Designing a minibinder against the mercuric resistance operon regulatory protein

A phenylalanine projecting from a helix, with charged side chains close by, marks the binding site on the bacterial mercuric resistance operon regulatory protein. All structures and binding changes here are computed predictions, unconfirmed by measurement.

Target: MGSLKTGELAQQAGVNVETLRFYERKGLLPDPPRRQSGYRQYPEESVDRIRFIKRAQEVGFSLDEIRELLALRVRPGTTCSGVRQRVEQKIRDVRRKIADLEAIERALTELTASCSSRGPISECPILENLDGEFPSPREAKAKSRRP

Starting 90-residue binder: GMSLEEFKALMRRLLNSSDPEEKERLLKELKKALEEKSKLSPEERRRLRAVFAQAFGFGFFDDEEDFDDFIGMLYDSFFGEDYDRRRRRR

Co-folded model of the target and the binder:
């Protein structure tokens, strides 16, 4: 009988008991059978299931999304297409995050292009730009705006 | 606000404590500090979630609602039922 008590499962999967309870509460880990003594008796496969959950979290899946992936795996005759669709959606989410970061990178690069690193801090173009919006450098300062 | 190192130290004490009264005090302190997390930058909040994930052996909480759900569960397991019962049954 390859079965595990709660503490043994936690140790082998590298999680705390509170983590196991949370995964059960979220429907990611099935409620295990009990021994005659009443203690939980987890199948050894539970270790691999928890490792799967942890890896899916690392790549950015929510626990609800992971529950859906796990449900697809247990249906006989299920093809990979449902899993592929969910991964494709995750890829689109990641691409949006990358595009946002690339826009920030471009804005910072433009700010450094406006600075020689030599002037007094009171005339720093980077700091002047951060006071305004990021559509462009503050061209208006070049006009005689001083009273 | 509480620094990231202070959060780590608080969490280590919580996880290593076997005294229910100390756990209650540490969880109240943790809750108070987390109520101020809106003052943290998005990157600081991300680091905080990573510290908790590592401490409990989760994968990373990219979804902040999942993190908040976990924190709520910890709080309920230590305070929710017992607090209500002590107040009602005393």
């Amino acid at each position: 009988m390859g079965s595990l008590k709660t503490g043994e499962l936690a140790q082998q999967a590298g999680v705390n008991v509170e983590t196991l309870r949370f995964y059960e509460r979220k429907g990611l880990l099935p409620d295990p059978p009990r021994r005659q003594s009443g203690y939980r008796q987890y199948p050894e496969e539970s270790v691999d299931r928890i490792r799967f959950i942890k890896r899916a979290q690392e790549v950015g899946f929510s626990l609800d999304e992971i529950r859906e992936l796990l449900a697809l795996r247990v249906r006989p005759g299920t093809t990979c297409s449902g899993v592929r669709q969910r991964v494709e959606q995750k890829i689109r989410d990641v691409r949006r995050k990358i595009a946002d970061l690339e826009a920030i990178e471009r804005a910072l690069t433009e700010l450094t292009a406006s600075c020689s690193s030599r002037g007094p801090i009171s005339e720093c173009p980077i700091l002047e730009n951060l006071d305004g919006e990021f559509p462009s450098p503050r061209e208006a300062k070049a006009k005689s705006r001083r009273p | 606000g509480m620094s990231l190192e202070e959060f780590k130290a608080l969490m280590r004490r919580l996880l290593n404590s076997s005294d229910p009264e100390e756990k209650e005090r540490l969880l109240k302190e943790l809750k108070k500090a987390l109520e101020e997390k809106s003052k943290l930058s998005p990157e600081e909040r991300r680091r905080l979630r990573a510290v908790f994930a590592q401490a409990f052996g989760f994968g990373f909480f990219d979804d902040e609602e999942d993190f908040d759900d976990f924190i709520g569960m910890l709080y309920d397991s230590f305070f929710g039922e017992d607090y209500d019962r002590r107040r009602r049954r005393r």

That phenylalanine, target Phe22, meets binder Phe58, Asp69, Phe70 and Met73, while a binder loop runs past target Lys54, Gln57 and Glu58. Every substitution is made in the binder and judged against the current lead, initially the starting design.

1. Alanine 55 to valine, phenylalanine 58 to leucine and aspartate 69 to asparagine come first. Ala55 grazes target Asn16, Phe58 rests on target Thr19, Phe22 and Tyr23, and Asp69 touches target Phe22 and pairs with target Lys26. Predicted affinity is greatly reduced. No reliable pose emerges, perhaps because packing and a salt bridge suffer together.

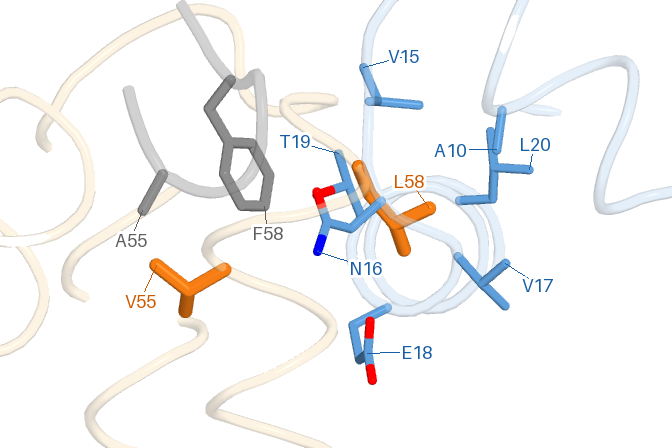
Phenylalanine 58 to leucine and alanine 55 to valine on the earlier pose near target Asn16 and Thr19, with old side chains gray, new ones orange and target residues blue. Dashes in these pictures mark polar contacts in a single prediction; the description keeps to bonds found in a majority of the models.

2. Phenylalanine 60 to aspartate accompanies serine 77 to glutamate. Phe60's backbone hydrogen-bonds to target Glu58; Ser77 has no lasting contact. Bearing these substitutions, the binder is predicted to bind less strongly. Glu77 pairs with target Arg21, but Asp60's backbone bonds to target Gln57 instead, and loop contacts with target Lys54 and Gly60 disappear. Repulsion from target Glu58 may contribute.

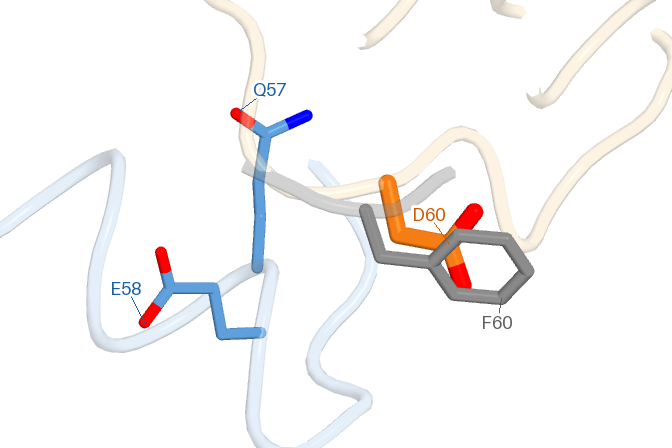
Phenylalanine 60 to aspartate beside target Gln57 and Glu58.

3. Phenylalanine 58 to methionine accompanies methionine 73 to phenylalanine. Both old residues touch target Phe22, with Met73 also reaching target Glu18, Arg21 and Arg25. Modelled binding gets better, making this the current lead. Met58 keeps its predecessor's partners, and Phe73 keeps all but target Glu18. A flexible chain at 58 or a ring at 73 may fit more snugly.

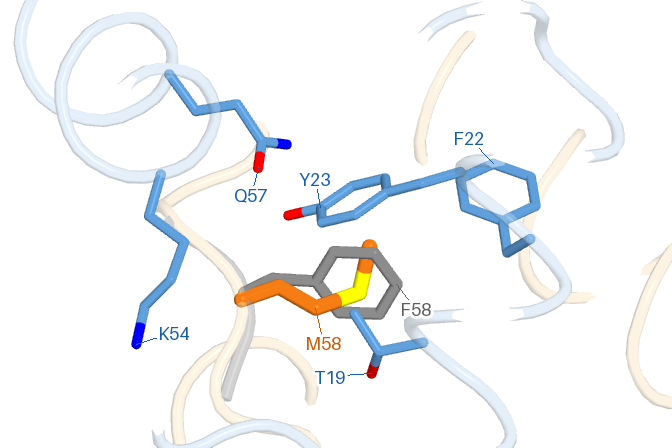
Phenylalanine 58 to methionine beside target Thr19, Phe22 and Tyr23.

4. Glutamate 5 to lysine joins glycine 59 to aspartate and phenylalanine 73 to methionine. Glu5 has no stable target partner, Gly59's backbone bonds to target Gln57, and Phe73 covers target Arg21, Phe22 and Arg25. The combination is a large predicted setback, leaving no dependable pose. Since the starting design accommodates Met73, losing the loop glycine seems the likelier cause.

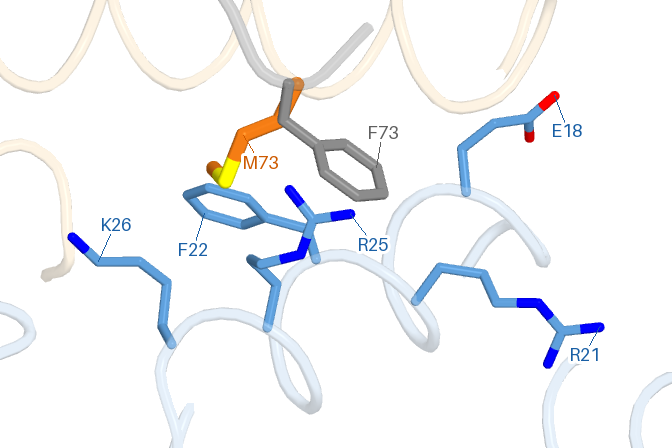
Phenylalanine 73 to methionine on the earlier pose, near target Phe22 and Arg25.

5. Glycine 57 to glutamine accompanies phenylalanine 73 to glutamine. Gly57's backbone bonds to target Lys54, while Phe73 lies against target Phe22. The pair is predicted to be highly detrimental, and the binder cannot be placed reliably. The loop may need glycine's flexibility, or polar glutamine may replace the ring poorly.

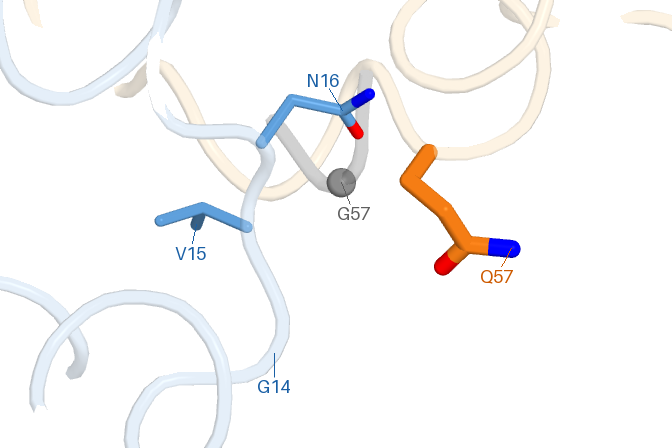
Glycine 57 to glutamine on the earlier pose, near target Gly14, Val15 and Asn16.

6. Phenylalanine 61 to tyrosine joins serine 77 to glutamate. Phe61 brushes target Phe22 and Gln57; Ser77 has no regular partner. With both changes, the binder is expected to bind more loosely. Tyr61 meets target Glu58 and Glu77 pairs with target Arg21, but the pose shifts and binder Asp62 leaves target Gly60. The added hydroxyl may displace the loop.

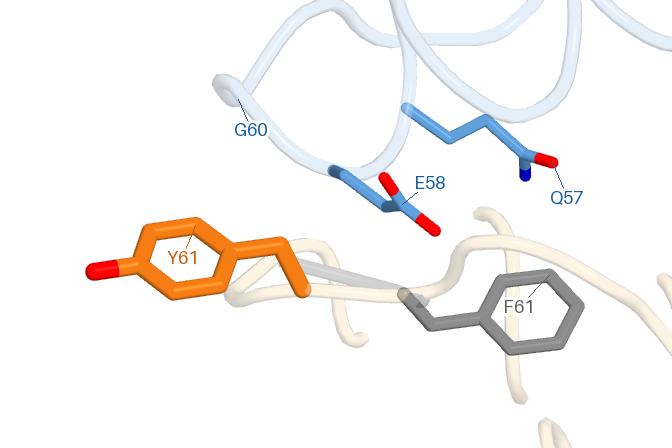
Phenylalanine 61 to tyrosine near target Glu58, with the old binder overlaid on the new pose.

7. This trial combines alanine 55 to serine, glycine 59 to leucine and phenylalanine 61 to glutamate. Ala55 skims target Asn16, Gly59 bonds to target Gln57, and Phe61 brushes target Phe22 and Gln57. Computed affinity is sharply reduced, with no trustworthy pose. Bulk at 59 or charge at 61 could distort the loop.

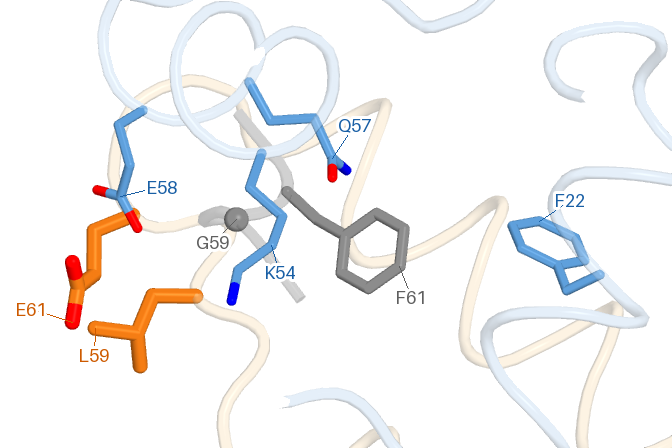
Glycine 59 to leucine and phenylalanine 61 to glutamate on the earlier pose, near target Phe22 and Gln57.

8. Phenylalanine 60 to tyrosine joins aspartate 62 to tryptophan and aspartate 69 to glutamate. Phe60 bonds to target Glu58, Asp62 touches target Gly60, and Asp69 meets target Phe22 and Lys26. Bearing these, the binder has about the same predicted strength, so the current lead stays. Trp62 adds a hydrogen bond to target Glu58's backbone, while Glu69 keeps its salt bridge but leaves target Phe22. Gain and loss may cancel.

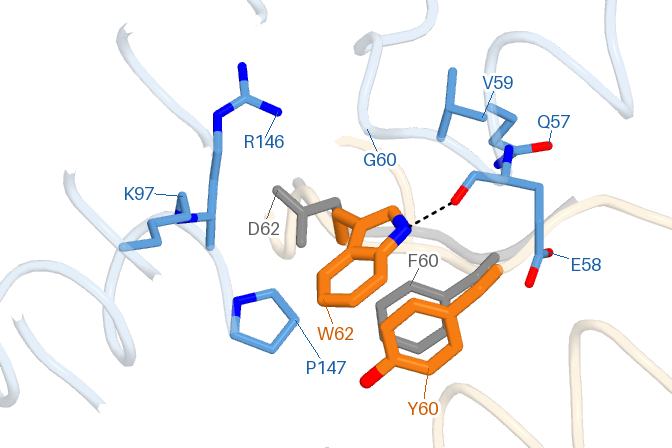
Aspartate 62 to tryptophan and phenylalanine 60 to tyrosine beside target Glu58 and Gly60.

9. Phenylalanine 56 to glutamine accompanies phenylalanine 61 to tryptophan and phenylalanine 73 to histidine. Phe56 lies against target Asn16 and Glu18, its backbone bonding to target Asn16 and Thr19; the other rings border target Phe22. Predicted binding gets much worse. No credible pose remains, possibly because several nonpolar surfaces change at once.

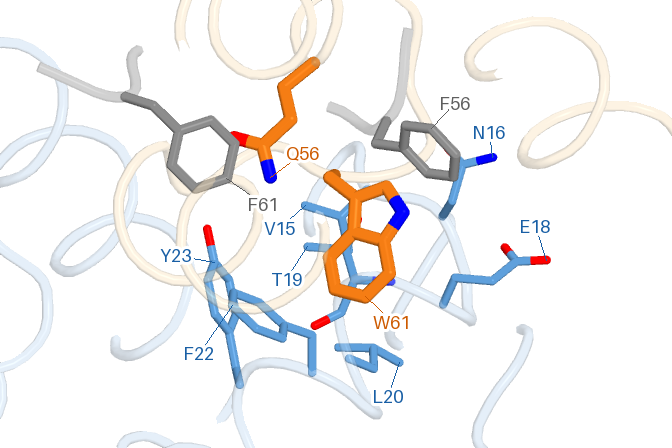
Phenylalanine 56 to glutamine and phenylalanine 61 to tryptophan on the earlier pose, near target Asn16 and Phe22.

10. Phenylalanine 61 to tyrosine, aspartate 69 to phenylalanine and phenylalanine 73 to glutamine all alter neighbours of target Phe22. Together they are a major setback for modelled binding, and the pose is uncertain. Losing the ring at 73 or the charge facing target Lys26 could compound any cost of Tyr61.

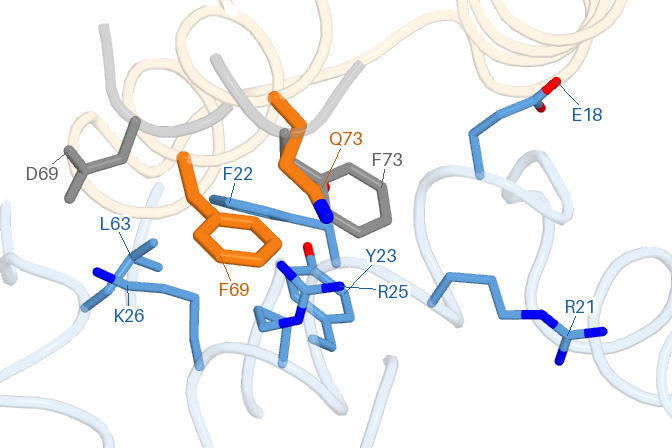
Phenylalanine 73 to glutamine and aspartate 69 to phenylalanine on the earlier pose, near target Phe22 and Lys26.

11. Leucine 27 to methionine joins aspartate 63 to leucine and phenylalanine 78 to tyrosine. Only Asp63 has a steady partner, target Ser62. The set is predicted to be beneficial and enters the current lead. Binder Leu63 keeps that contact, Met27 gains none, and Tyr78 hydrogen-bonds to target Glu18. A hydroxyl suits a carboxylate and may explain the gain, though its effect is not isolated.

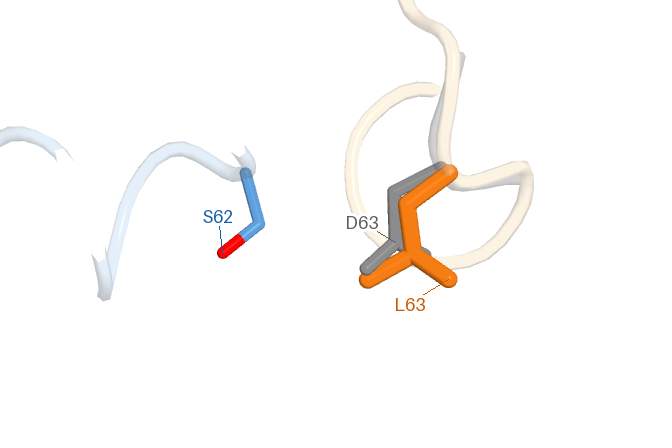
Aspartate 63 to leucine beside target Ser62.

12. Methionine 58 to tyrosine accompanies phenylalanine 60 to glutamine and aspartate 62 to glutamine. Met58 contacts target Thr19, Phe22 and Tyr23, Phe60 bonds to target Glu58, and Asp62 meets target Gly60 and Lys97. So altered, the binder is expected to bind far more loosely, without a settled pose. Crowding at 58 or losing the salt bridge to target Lys97 could contribute.

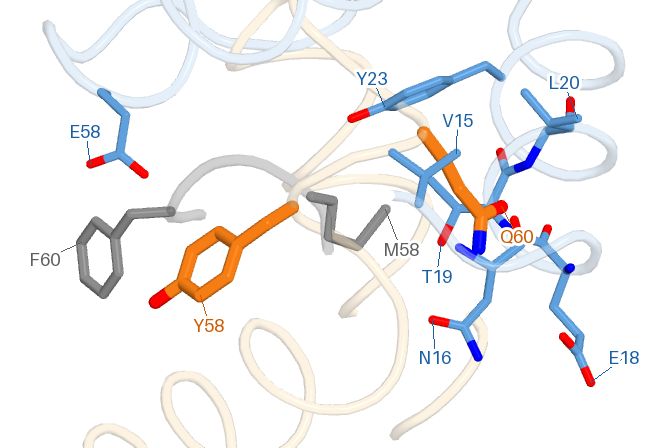
Methionine 58 to tyrosine and phenylalanine 60 to glutamine on the earlier pose, near target Thr19, Tyr23 and Glu58.

13. This trial combines glycine 57 to methionine, leucine 63 to phenylalanine and phenylalanine 73 to tyrosine. The old residues' target partners include Lys54, Ser62 and Phe22, respectively. Predicted affinity falls steeply, and no convincing pose appears. As in trial 5, positions 57 and 73 change together, so their effects cannot be separated.

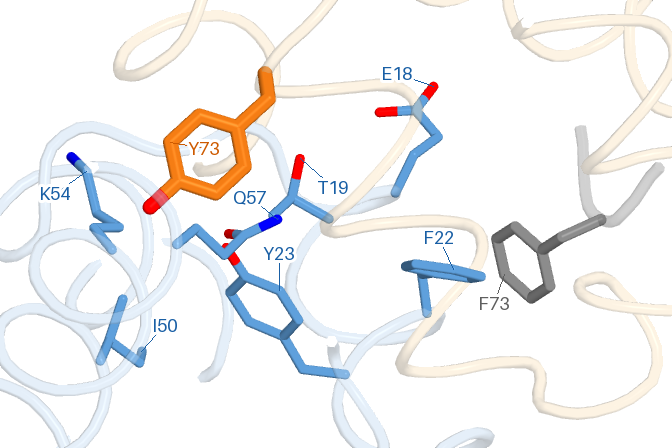
Phenylalanine 73 to tyrosine on the earlier pose, near target Glu18 and Phe22.

14. Lysine 37 to tyrosine joins phenylalanine 60 to proline and phenylalanine 61 to asparagine. Lys37 lacks a steady contact, Phe60 bonds to target Glu58, and Phe61 now rests on target Phe22. Bearing these, the binder is predicted to bind much less strongly, with its placement unresolved. Proline lacks a backbone amide hydrogen and may disrupt the loop's bonding, while Asn61 offers little nonpolar surface.

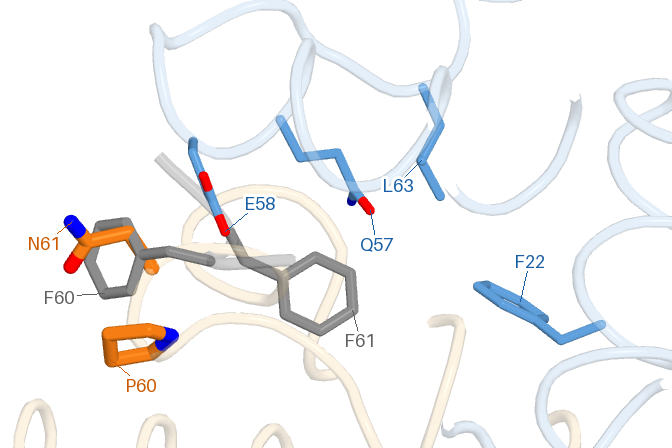
Phenylalanine 61 to asparagine and phenylalanine 60 to proline near target Phe22 and Glu58.

15. Phenylalanine 7 to tyrosine, leucine 15 to valine and serine 38 to aspartate alter the first two helices. Leu15 grazes target Asn16; the others have no lasting contact. Computed binding gets better, and all three enter the current lead. Their target contacts are unchanged and do not explain the gain.

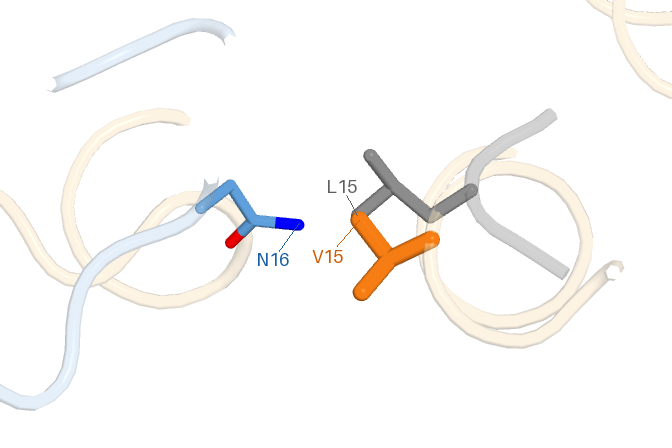
Leucine 15 to valine beside target Asn16.

16. Phenylalanine 56 to isoleucine accompanies phenylalanine 61 to methionine and phenylalanine 73 to glutamine. Between them, these rings cover target Asn16, Glu18, Arg21, Phe22 and Arg25. The trio is a severe predicted setback and yields no reliable pose. Lost aromatic packing is a plausible reason.

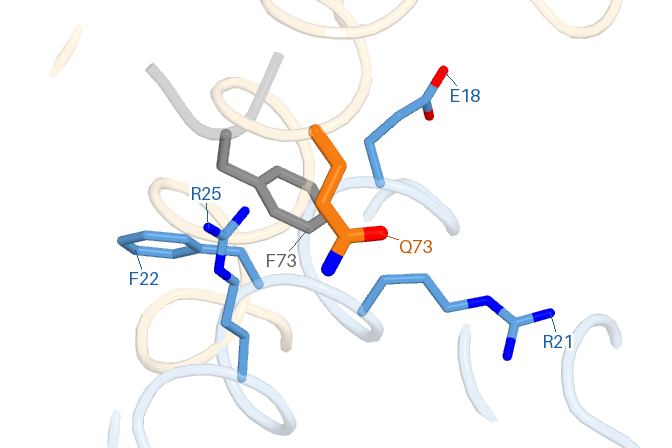
Phenylalanine 73 to glutamine on the earlier pose, near target Arg21 and Phe22.

17. Phenylalanine 61 to tyrosine joins aspartate 76 to glutamate. Phe61 touches target Phe22, and Asp76 pairs with target Arg25. The pair is predicted to be strongly detrimental. Glu76 keeps the salt bridge, but Tyr61 only skims target Gln57, and loop contacts with target Glu58 and Gly60 vanish. Together with trial 6, this suggests that Tyr61 unsettles the loop.

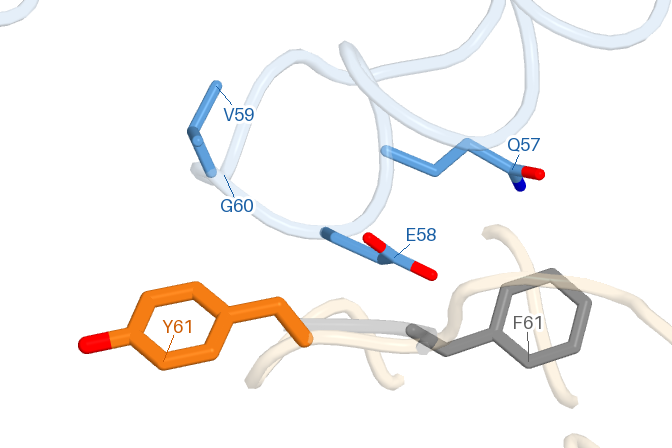
Phenylalanine 61 to tyrosine near target Gln57, with the old binder overlaid on the new pose.

18. Serine 18 to aspartate, alanine 50 to glutamate and serine 77 to glutamate replace residues without steady target contacts. The binder is expected to bind about as before, so the current lead stays. Glu77 again pairs with target Arg21, perhaps gaining little because water competes for both charges.

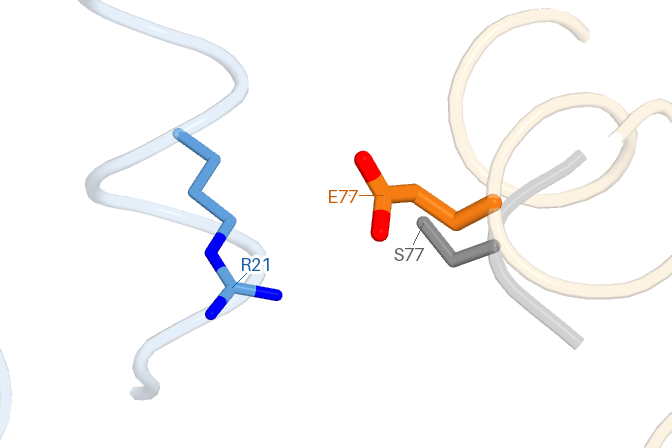
Serine 77 to glutamate beside target Arg21.

The best design carries the substitutions from trials 3, 11 and 15 and is predicted to bind far better than the start, with a confidently modelled interface.

Final binder: GMSLEEYKALMRRLVNSSDPEEKERLMKELKKALEEKDKLSPEERRRLRAVFAQAFGMGFFDLEEDFDDFIGFLYDSYFGEDYDRRRRRR

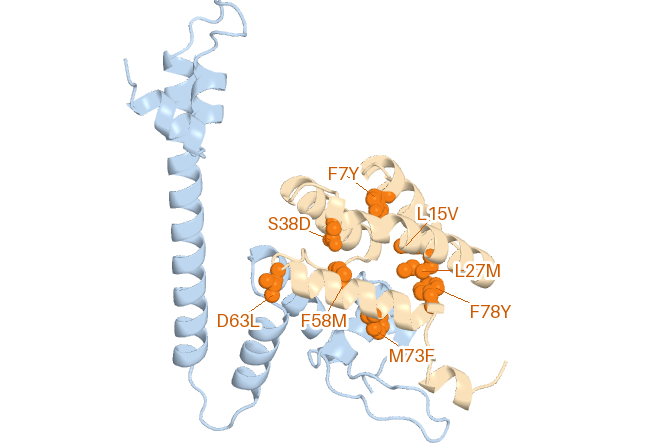
The final complex, with the target pale blue, the binder pale orange and side chains that differ from the start as orange spheres.

The predictions favor nonpolar side chains around target Phe22, supplied by binder Met58, Phe61, Phe70 and Phe73, with binder Phe56 against target Asn16 and Glu18. They favor a loop whose Gly57, Gly59 and Phe60 make backbone hydrogen bonds to target Lys54, Gln57 and Glu58. Around this core, the preferred design pairs binder Asp62, Asp69 and Asp76 with target Lys97, Lys26 and Arg25, respectively, although Trp62 and Glu69 are tolerated together. Binder Asp66 hydrogen-bonds to the backbone of target Leu63, and binder Tyr78 to target Glu18.

The predictions disfavor replacing either loop glycine, removing the ring at 56, placing aspartate or proline at 60, or adding polarity at 61 or 73. Each of these warnings is inferred from substitutions made in combination.